# Reshaping a nanobody against the protease Prp

A phenylalanine, flanked by small alanine and glycine residues, stands out on a loop of the target, the ribosomal processing cysteine protease Prp from Bacillota. The binder is a nanobody of 122 residues.

Target sequence: MVKVSISKHHKDIQNIDIKGHAFGGDPGQDLVCAGISTTVFGMLNALDELFPEHCDLTLKDNQIGIYVNHSNDSIQLMLKTLLIQLKTVQEYYPDKIKFTRKEV

Starting nanobody: DVQLVESGGGLVQPGGSLRLSCAASGFTSSIFAMGWFRQAPGKEREFIGAILTVTGKTFYAVSVKGRFTISRDNSKNTLYLQMNSLRPEDTAVYYCAAEATDASTGDGETYWGQGTLVTVSS

Predicted starting complex, target first:
Amino acid sequence: MVKVSISKHHKDIQNIDIKGHAFGGDPGQDLVCAGISTTVFGMLNALDELFPEHCDLTLKDNQIGIYVNHSNDSIQLMLKTLLIQLKTVQEYYPDKIKFTRKEV
Amino acid sequence: DVQLVESGGGLVQPGGSLRLSCAASGFTSSIFAMGWFRQAPGKEREFIGAILTVTGKTFYAVSVKGRFTISRDNSKNTLYLQMNSLRPEDTAVYYCAAEATDASTGDGETYWGQGTLVTVSS
Repeated sequence: MVKVSISKHHKDIQNIDIKGHAFGGDPGQDLVCAGISTTVFGMLNALDELFPEHCDLTLKDNQIGIYVNHSNDSIQLMLKTLLIQLKTVQEYYPDKIKFTRKEV
Repeated sequence: DVQLVESGGGLVQPGGSLRLSCAASGFTSSIFAMGWFRQAPGKEREFIGAILTVTGKTFYAVSVKGRFTISRDNSKNTLYLQMNSLRPEDTAVYYCAAEATDASTGDGETYWGQGTLVTVSS
């Protein structure tokens, strides 16, 4: 089960936290199932290339994080795109991913 | 076939240095990230650090930050781990991992090497 937590500040996405095994293939962890890992790592590379130093990126054994330090319309569009892609995966694999939301 | 092969493990004294290599071969699609993990006897696998392959941005576990450096040679498709100021608690089997697209399915897949033993002992 991959758990996606979204935090917003003044309607902008401020943080996306993805819990599950960051590198799949570990027994009992399923982060890579159905293309989730490719989608998330693709976004990490895109944010780092197109908007360096605008986000704090976290990559740990069971956690990937995107914290927005310097928001703009392009970054918000990219993060919304990521969430739509993950919801698309959830539609085909509803037992593999869950979303939660909180206002910060 | 897709393979990750680690090398460079061995016996080293405390305070010493060692450089591990991970040669990646047989990938027909892009590798998005690579990482190093270790497993000491009787313990669970521990994340050491990772690199994003497009940009080269690196990430490290707190336990190794400042002592270990990850780098990658794109022309040789080889991942490196430079380990400095080694301690006895760094003794473990070190594993390379790669996150890539499976060419046959288009899905993300994690590939693992077989590991290389590092022993830090006087």

Every structure and binding verdict here is a computed prediction, not a measurement. Each variant is built on and compared with the template, the best design so far. Numbering is sequential along each chain and follows no antibody scheme.

## L52S/T55K

The binder's L52 and T55 lie in CDR2, with unknown contacts because the starting design has no reliable placement on Prp. In the model, does L52S/T55K tighten or loosen the complex?

It loosens the modelled complex. The placement stays uncertain, so contacts cannot explain why.

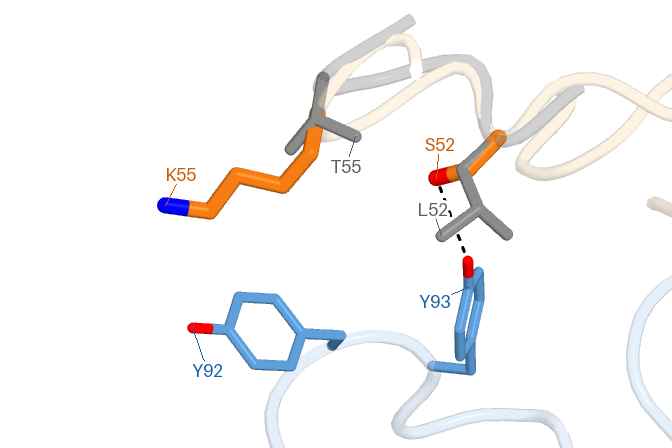
L52S/T55K near target Y92 and Y93, the old binder laid onto the new pose, with old side chains gray, new ones orange and target residues blue. The close-ups each come from a single predicted structure, whose polar contacts are dashed; some don't hold up in repeat predictions, and the text doesn't count them.

## G35N/L52F

These changes enlarge the binder's G35 in CDR1 and L52 in CDR2, neither of which has a known partner. What is the call: keep, cut or indifferent?

Cut; predicted binding worsens. With no trustworthy pose, neither change can be singled out.

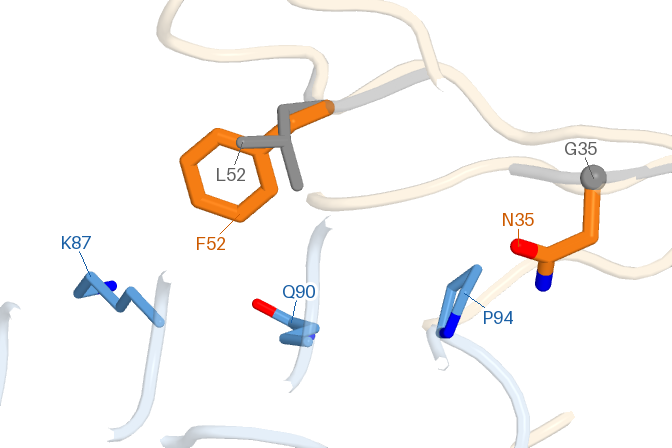
G35N/L52F near target K87, Q90 and P94, the old binder laid onto the new pose.

## T101I

In CDR3, the binder's T101, also without known contacts, trades its hydroxyl for more hydrocarbon. Is the variant a weaker or stronger partner for Prp?

Stronger, the prediction says, and T101I enters the template. The nanobody now has a credible pose, although I101 only grazes target T38. Extra nonpolar surface may help, but so light a contact hardly explains the gain.

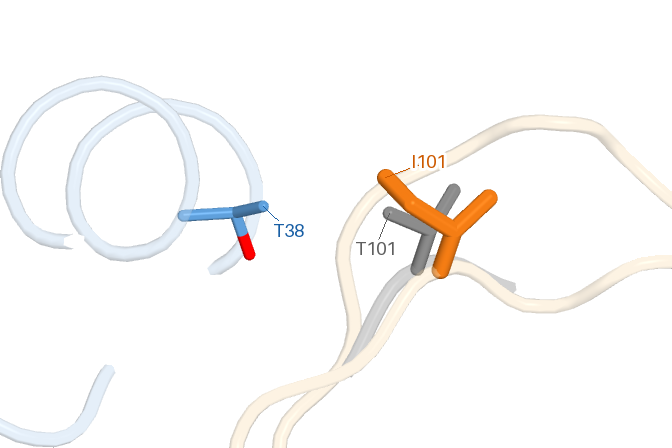
T101I beside target T38.

## V54H/F59V

In CDR2, the binder's V54 rests on target N45 and hydrogen-bonds to it through its own backbone, while binder F59 covers the target strand at L57, T58 and L59. Does V54H/F59V make the binder stickier?

No, it is predicted to be far less sticky, and the pose becomes unreliable. Valine may cover too little of the strand, or histidine may fit poorly beside N45.

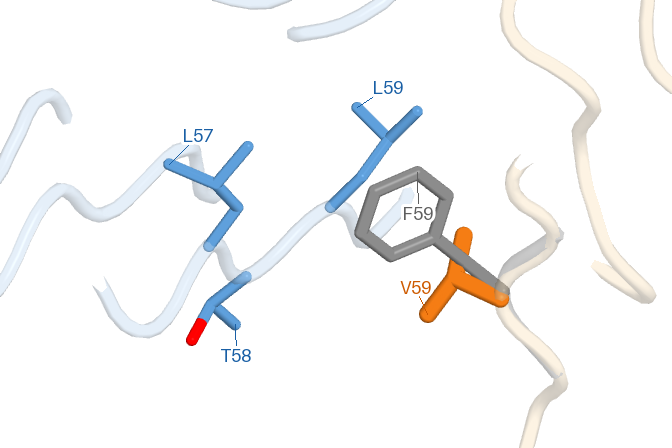
F59V with target L57, T58 and L59, the variant laid onto the template's pose.

## G108F

The binder's G108, in CDR3, brushes target L31, A34, G35 and T38. Does phenylalanine here tighten or loosen the modelled complex?

It loosens it greatly, and the model finds no convincing pose. Glycine probably lets the loop approach Prp where a ring has no room.

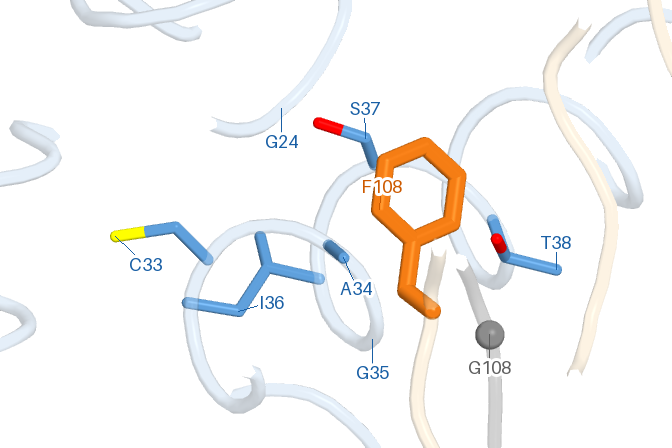
G108F with target G24 and C33 through T38, the variant laid onto the template's pose.

## L52N

The binder's L52 lies against L44 and N45 on a target helix. Is asparagine here one to keep, one to cut, or a matter of indifference?

Cut; predicted binding worsens sharply, and no dependable placement remains. Asparagine is close to leucine in size but polar, which suggests that this patch needs a nonpolar partner.

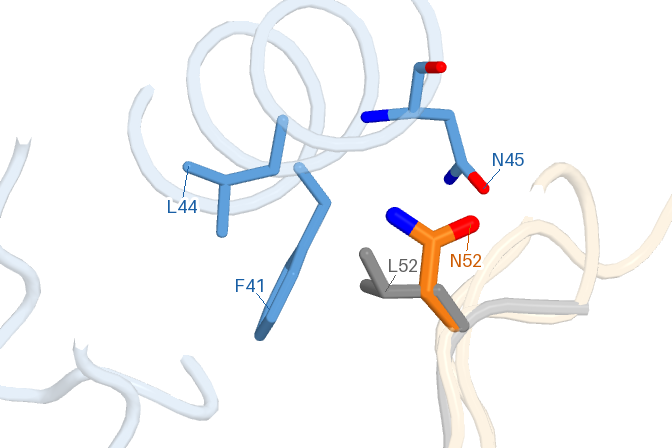
L52N with target F41, L44 and N45, the variant laid onto the template's pose.

## E99H

In CDR3, the binder's E99 touches target F23, the loop phenylalanine, and F41 on the helix. It also hydrogen-bonds to target T38 and the backbone of G24. Does E99H make a weaker or stronger partner?

Weaker, by prediction, and the pose is no longer clear. In this setting histidine may be unable to replace the glutamate's hydrogen bonds.

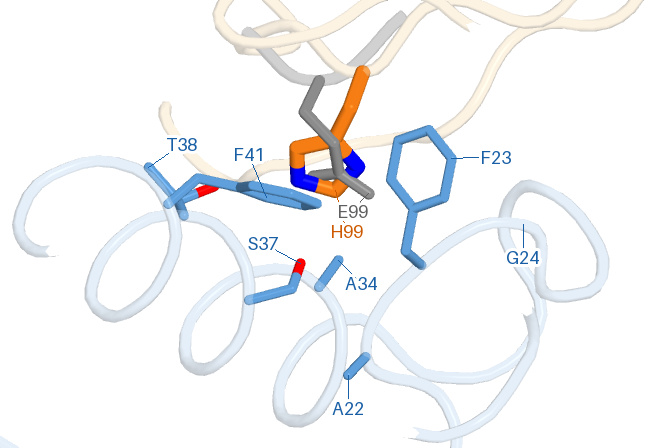
E99H among target F23, G24, S37, T38 and F41.

## T55H/E99Q

The binder's T55 hydrogen-bonds to target D48 and leans on D48 and E49. It becomes histidine, while binder E99, bonded to target G24 and T38, loses its charge. Is the nanobody stickier?

No, the model makes it less sticky and cannot place it securely. Either change could disturb the polar contacts.

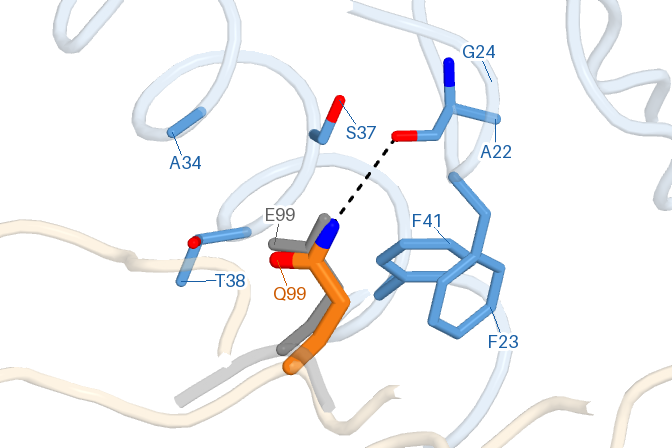
E99Q among target F23, G24, S37, T38 and F41.

## F32L/E99H

In CDR1, the binder's F32 sits against target T38, its backbone bonded to target N45. It shrinks to leucine as histidine replaces binder E99 beside target F23 and F41. Does the modelled complex tighten or loosen?

It tightens greatly in the model, and both changes join the template. L32 meets target S37 and F41. H99 touches both target rings and hydrogen-bonds to S37 and the backbone of A22. Elsewhere, binder A33 reaches target F23, and binder T55 takes over from V54 in bonding to target N45.

E99H alone fares worse, so the leucine appears to let histidine settle against the aromatic patch. F32L is untested alone, and the credit belongs to the pair.

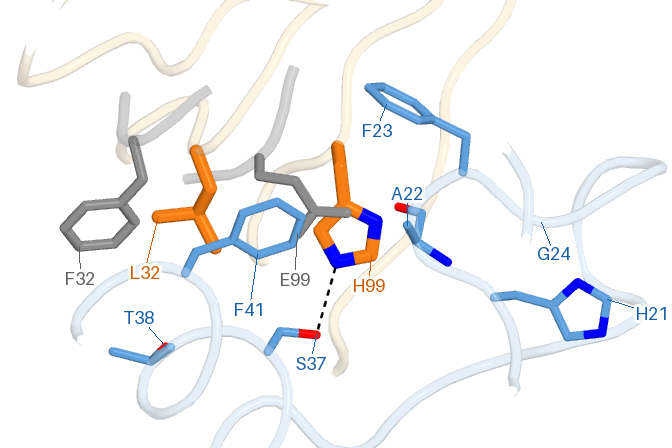
F32L/E99H with target A22, F23, S37, T38 and F41.

## E109R

The binder's E109, in CDR3, rests against target L31. What is the call on reversing its charge: keep, cut or indifferent?

Indifferent; predicted binding is about flat, and the template stays. R109 still lies on L31, suggesting that the side chain's carbon stem matters more than its charge. Binder L52 gains target L59, while binder T55 loses its bond to target N45.

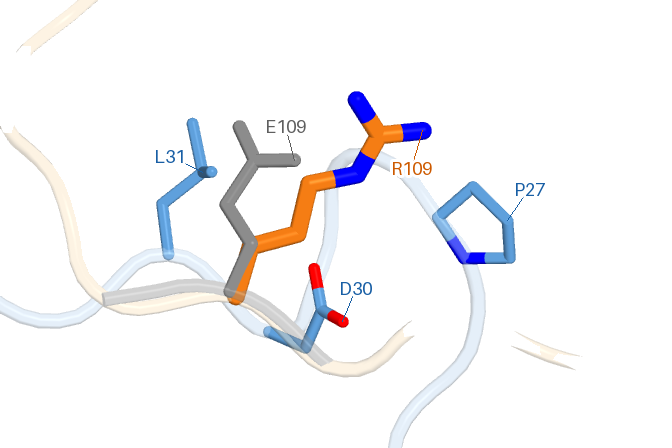
E109R near target P27, D30 and L31.

## H99Y

The binder's H99 bonds to target A22 and S37 while touching F23 and F41. With the larger tyrosine, is the nanobody a weaker or stronger partner?

Much weaker, as computed. Y99 keeps both rings but bonds to target A34 and T38 instead. Binder L32 loses target S37, and binder L52 loses target F41. The bulkier ring probably displaces its neighbours, a cost that its new bonds do not repay.

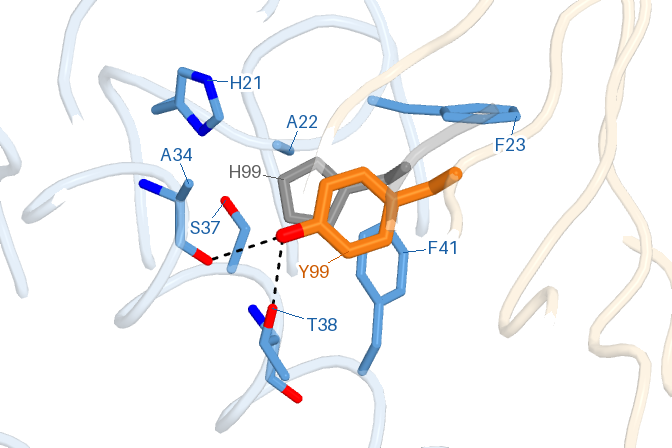
H99Y among target F23, A34, S37, T38 and F41.

## H99V/E109L

Hydrocarbon side chains replace binder H99, with its bonds to target A22 and S37, and binder E109, which rests on target L31. Does this make the nanobody stickier?

No, it is expected to be less sticky. V99 contacts target F23, T38 and F41, but its side chain cannot hydrogen-bond, and L109 only skims target L31, A34 and T38. Losing histidine's bonds is a plausible cause, though the changes are not separated.

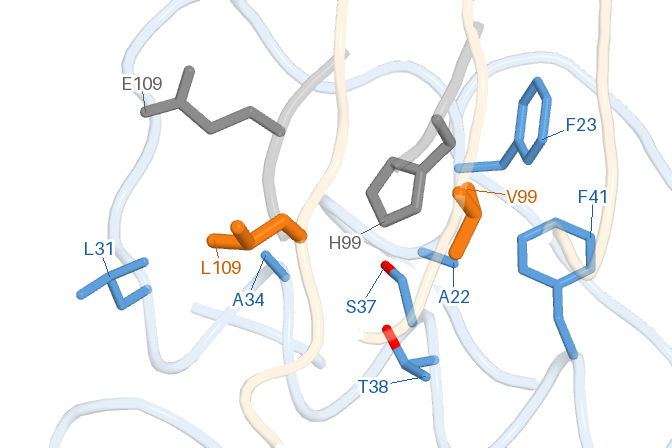
H99V/E109L with target F23, L31, A34, T38 and F41.

## G106M

The binder's G106, in CDR3, forms a backbone-to-backbone hydrogen bond with target A34. Does methionine tighten or loosen the complex in the model?

The modelled complex loosens. M106 has no lasting contact with Prp, and binder L32 and L52 lose target S37 and F41, respectively. The bond to A34 may depend on a loop shape that glycine adopts more easily.

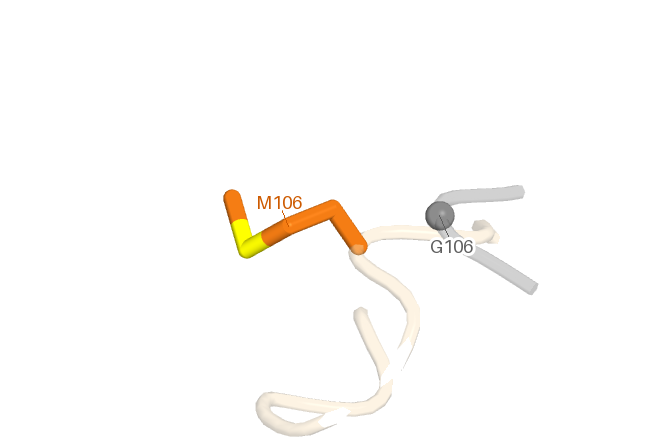
G106M, the old binder laid onto the new pose, with no target residue near enough to draw.

## T55A/T110V

The binder's T55 hydrogen-bonds to target N45 and D48, and its T110, in CDR3, touches target F23. Both lose their hydroxyls: keep, cut or indifferent?

Cut; computed binding worsens. A55 touches D48 without those bonds, V110 stays on F23, and binder E109 leaves target L31. The missing bond to D48 is a likely cost, but T110V may contribute.

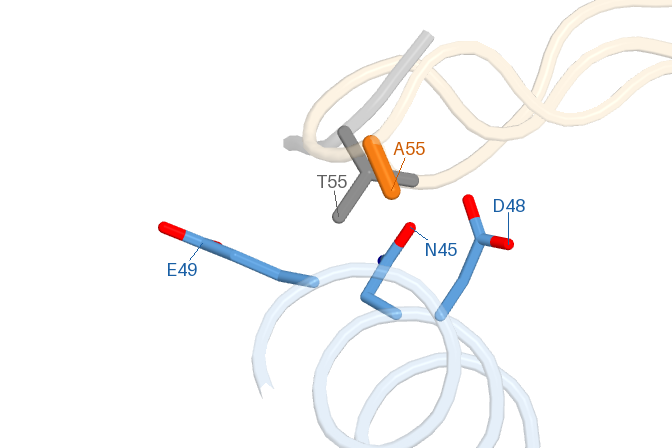
T55A beside target N45, D48 and E49.

## V54G/E109R

The binder's V54, against target N45, loses its side chain, and its E109, against target L31, becomes arginine. Is this variant a weaker or stronger partner?

Stronger, according to the model, and both changes pass into the template. G54 scarcely reaches N45, R109 keeps L31, and binder T55 gives up its bond to N45. Since E109R alone makes little difference, V54G appears to supply the gain, at least alongside arginine. The contacts do not explain it, though glycine might relax CDR2.

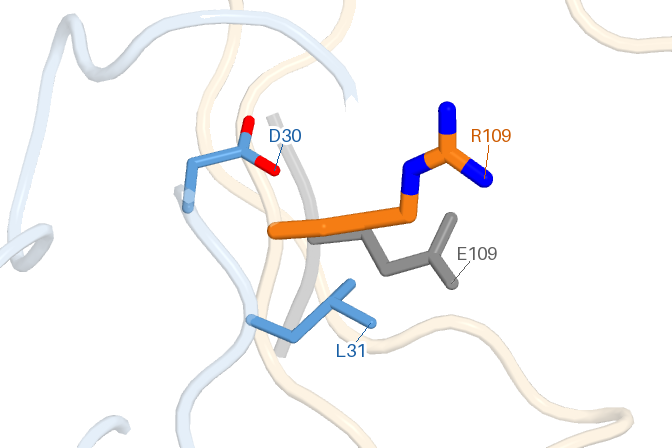
E109R beside target D30 and L31.

## G54Q/H99Q

In this template, binder G54 grazes target N45, while binder H99 bonds to target S37 and lies against F41. Does glutamine at both positions make the nanobody stickier?

No, it is far less sticky in the prediction. Q54 bonds to target E49, and Q99 touches target F23 and F41 while bonding to T38 and the backbone of A34. As with tyrosine and valine at 99, the bond to target S37 disappears and binder L32 leaves S37 too. That pattern points to H99Q, without clearing G54Q.

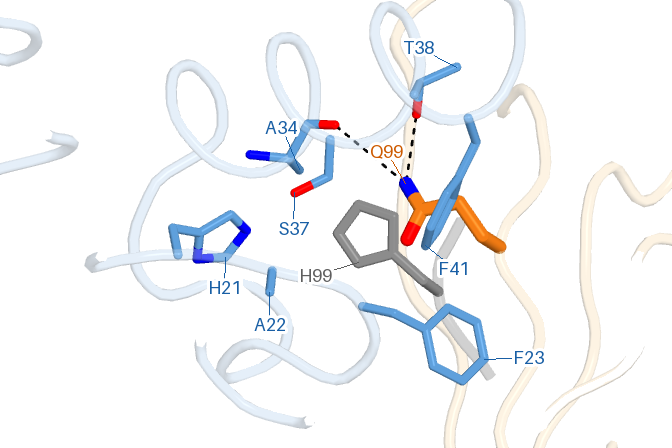
H99Q among target F23, A34, S37, T38 and F41.

## What Prp wants from a binder

The best design carries F32L/V54G/E99H/T101I/E109R. It is predicted to bind far better than the start, with moderate confidence in the modelled interface.

Final nanobody: DVQLVESGGGLVQPGGSLRLSCAASGFTSSILAMGWFRQAPGKEREFIGAILTGTGKTFYAVSVKGRFTISRDNSKNTLYLQMNSLRPEDTAVYYCAAHAIDASTGDGRTYWGQGTLVTVSS

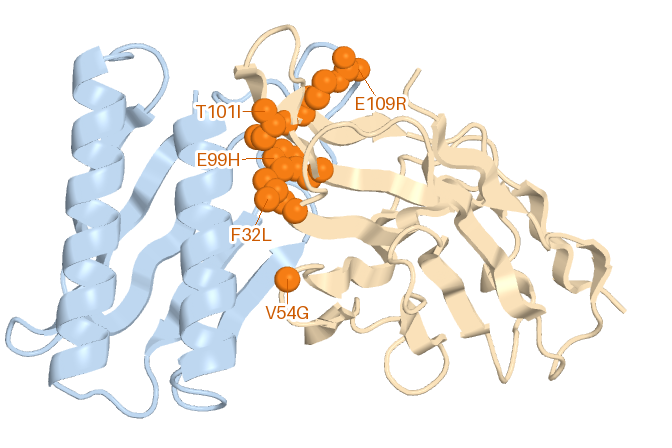
The final complex, with Prp pale blue, the nanobody pale orange and side chains that differ from the start as orange spheres.

At the centre, the predictions favor histidine at binder position 99 paired with leucine at 32, both meeting target S37 and F41. Nearby, they prefer isoleucine to threonine at binder 101, against target A34 and T38. Target F23 is surrounded by the binder's A50, A97 and framework F37, and the binder's framework R45 bonds to the backbone of target G24.

In CDR2, the favored design has nonpolar L52 on target F41, L44 and L59, aromatic F59 across the target strand, and T55 hydrogen-bonded to target D48, with glycine at binder 54. In CDR3, glycines 106 and 108 bond backbone to backbone with target A34 and V32, while binder 109 accepts either charge.

The predictions discourage bulk at those CDR3 glycines, a polar residue at binder 52, and replacing H99 once L32 is present. Alternatives at 99 fare worse in the model even when they form new hydrogen bonds, so the fit of the neighbouring residues appears to matter as much as the contacts a change makes itself.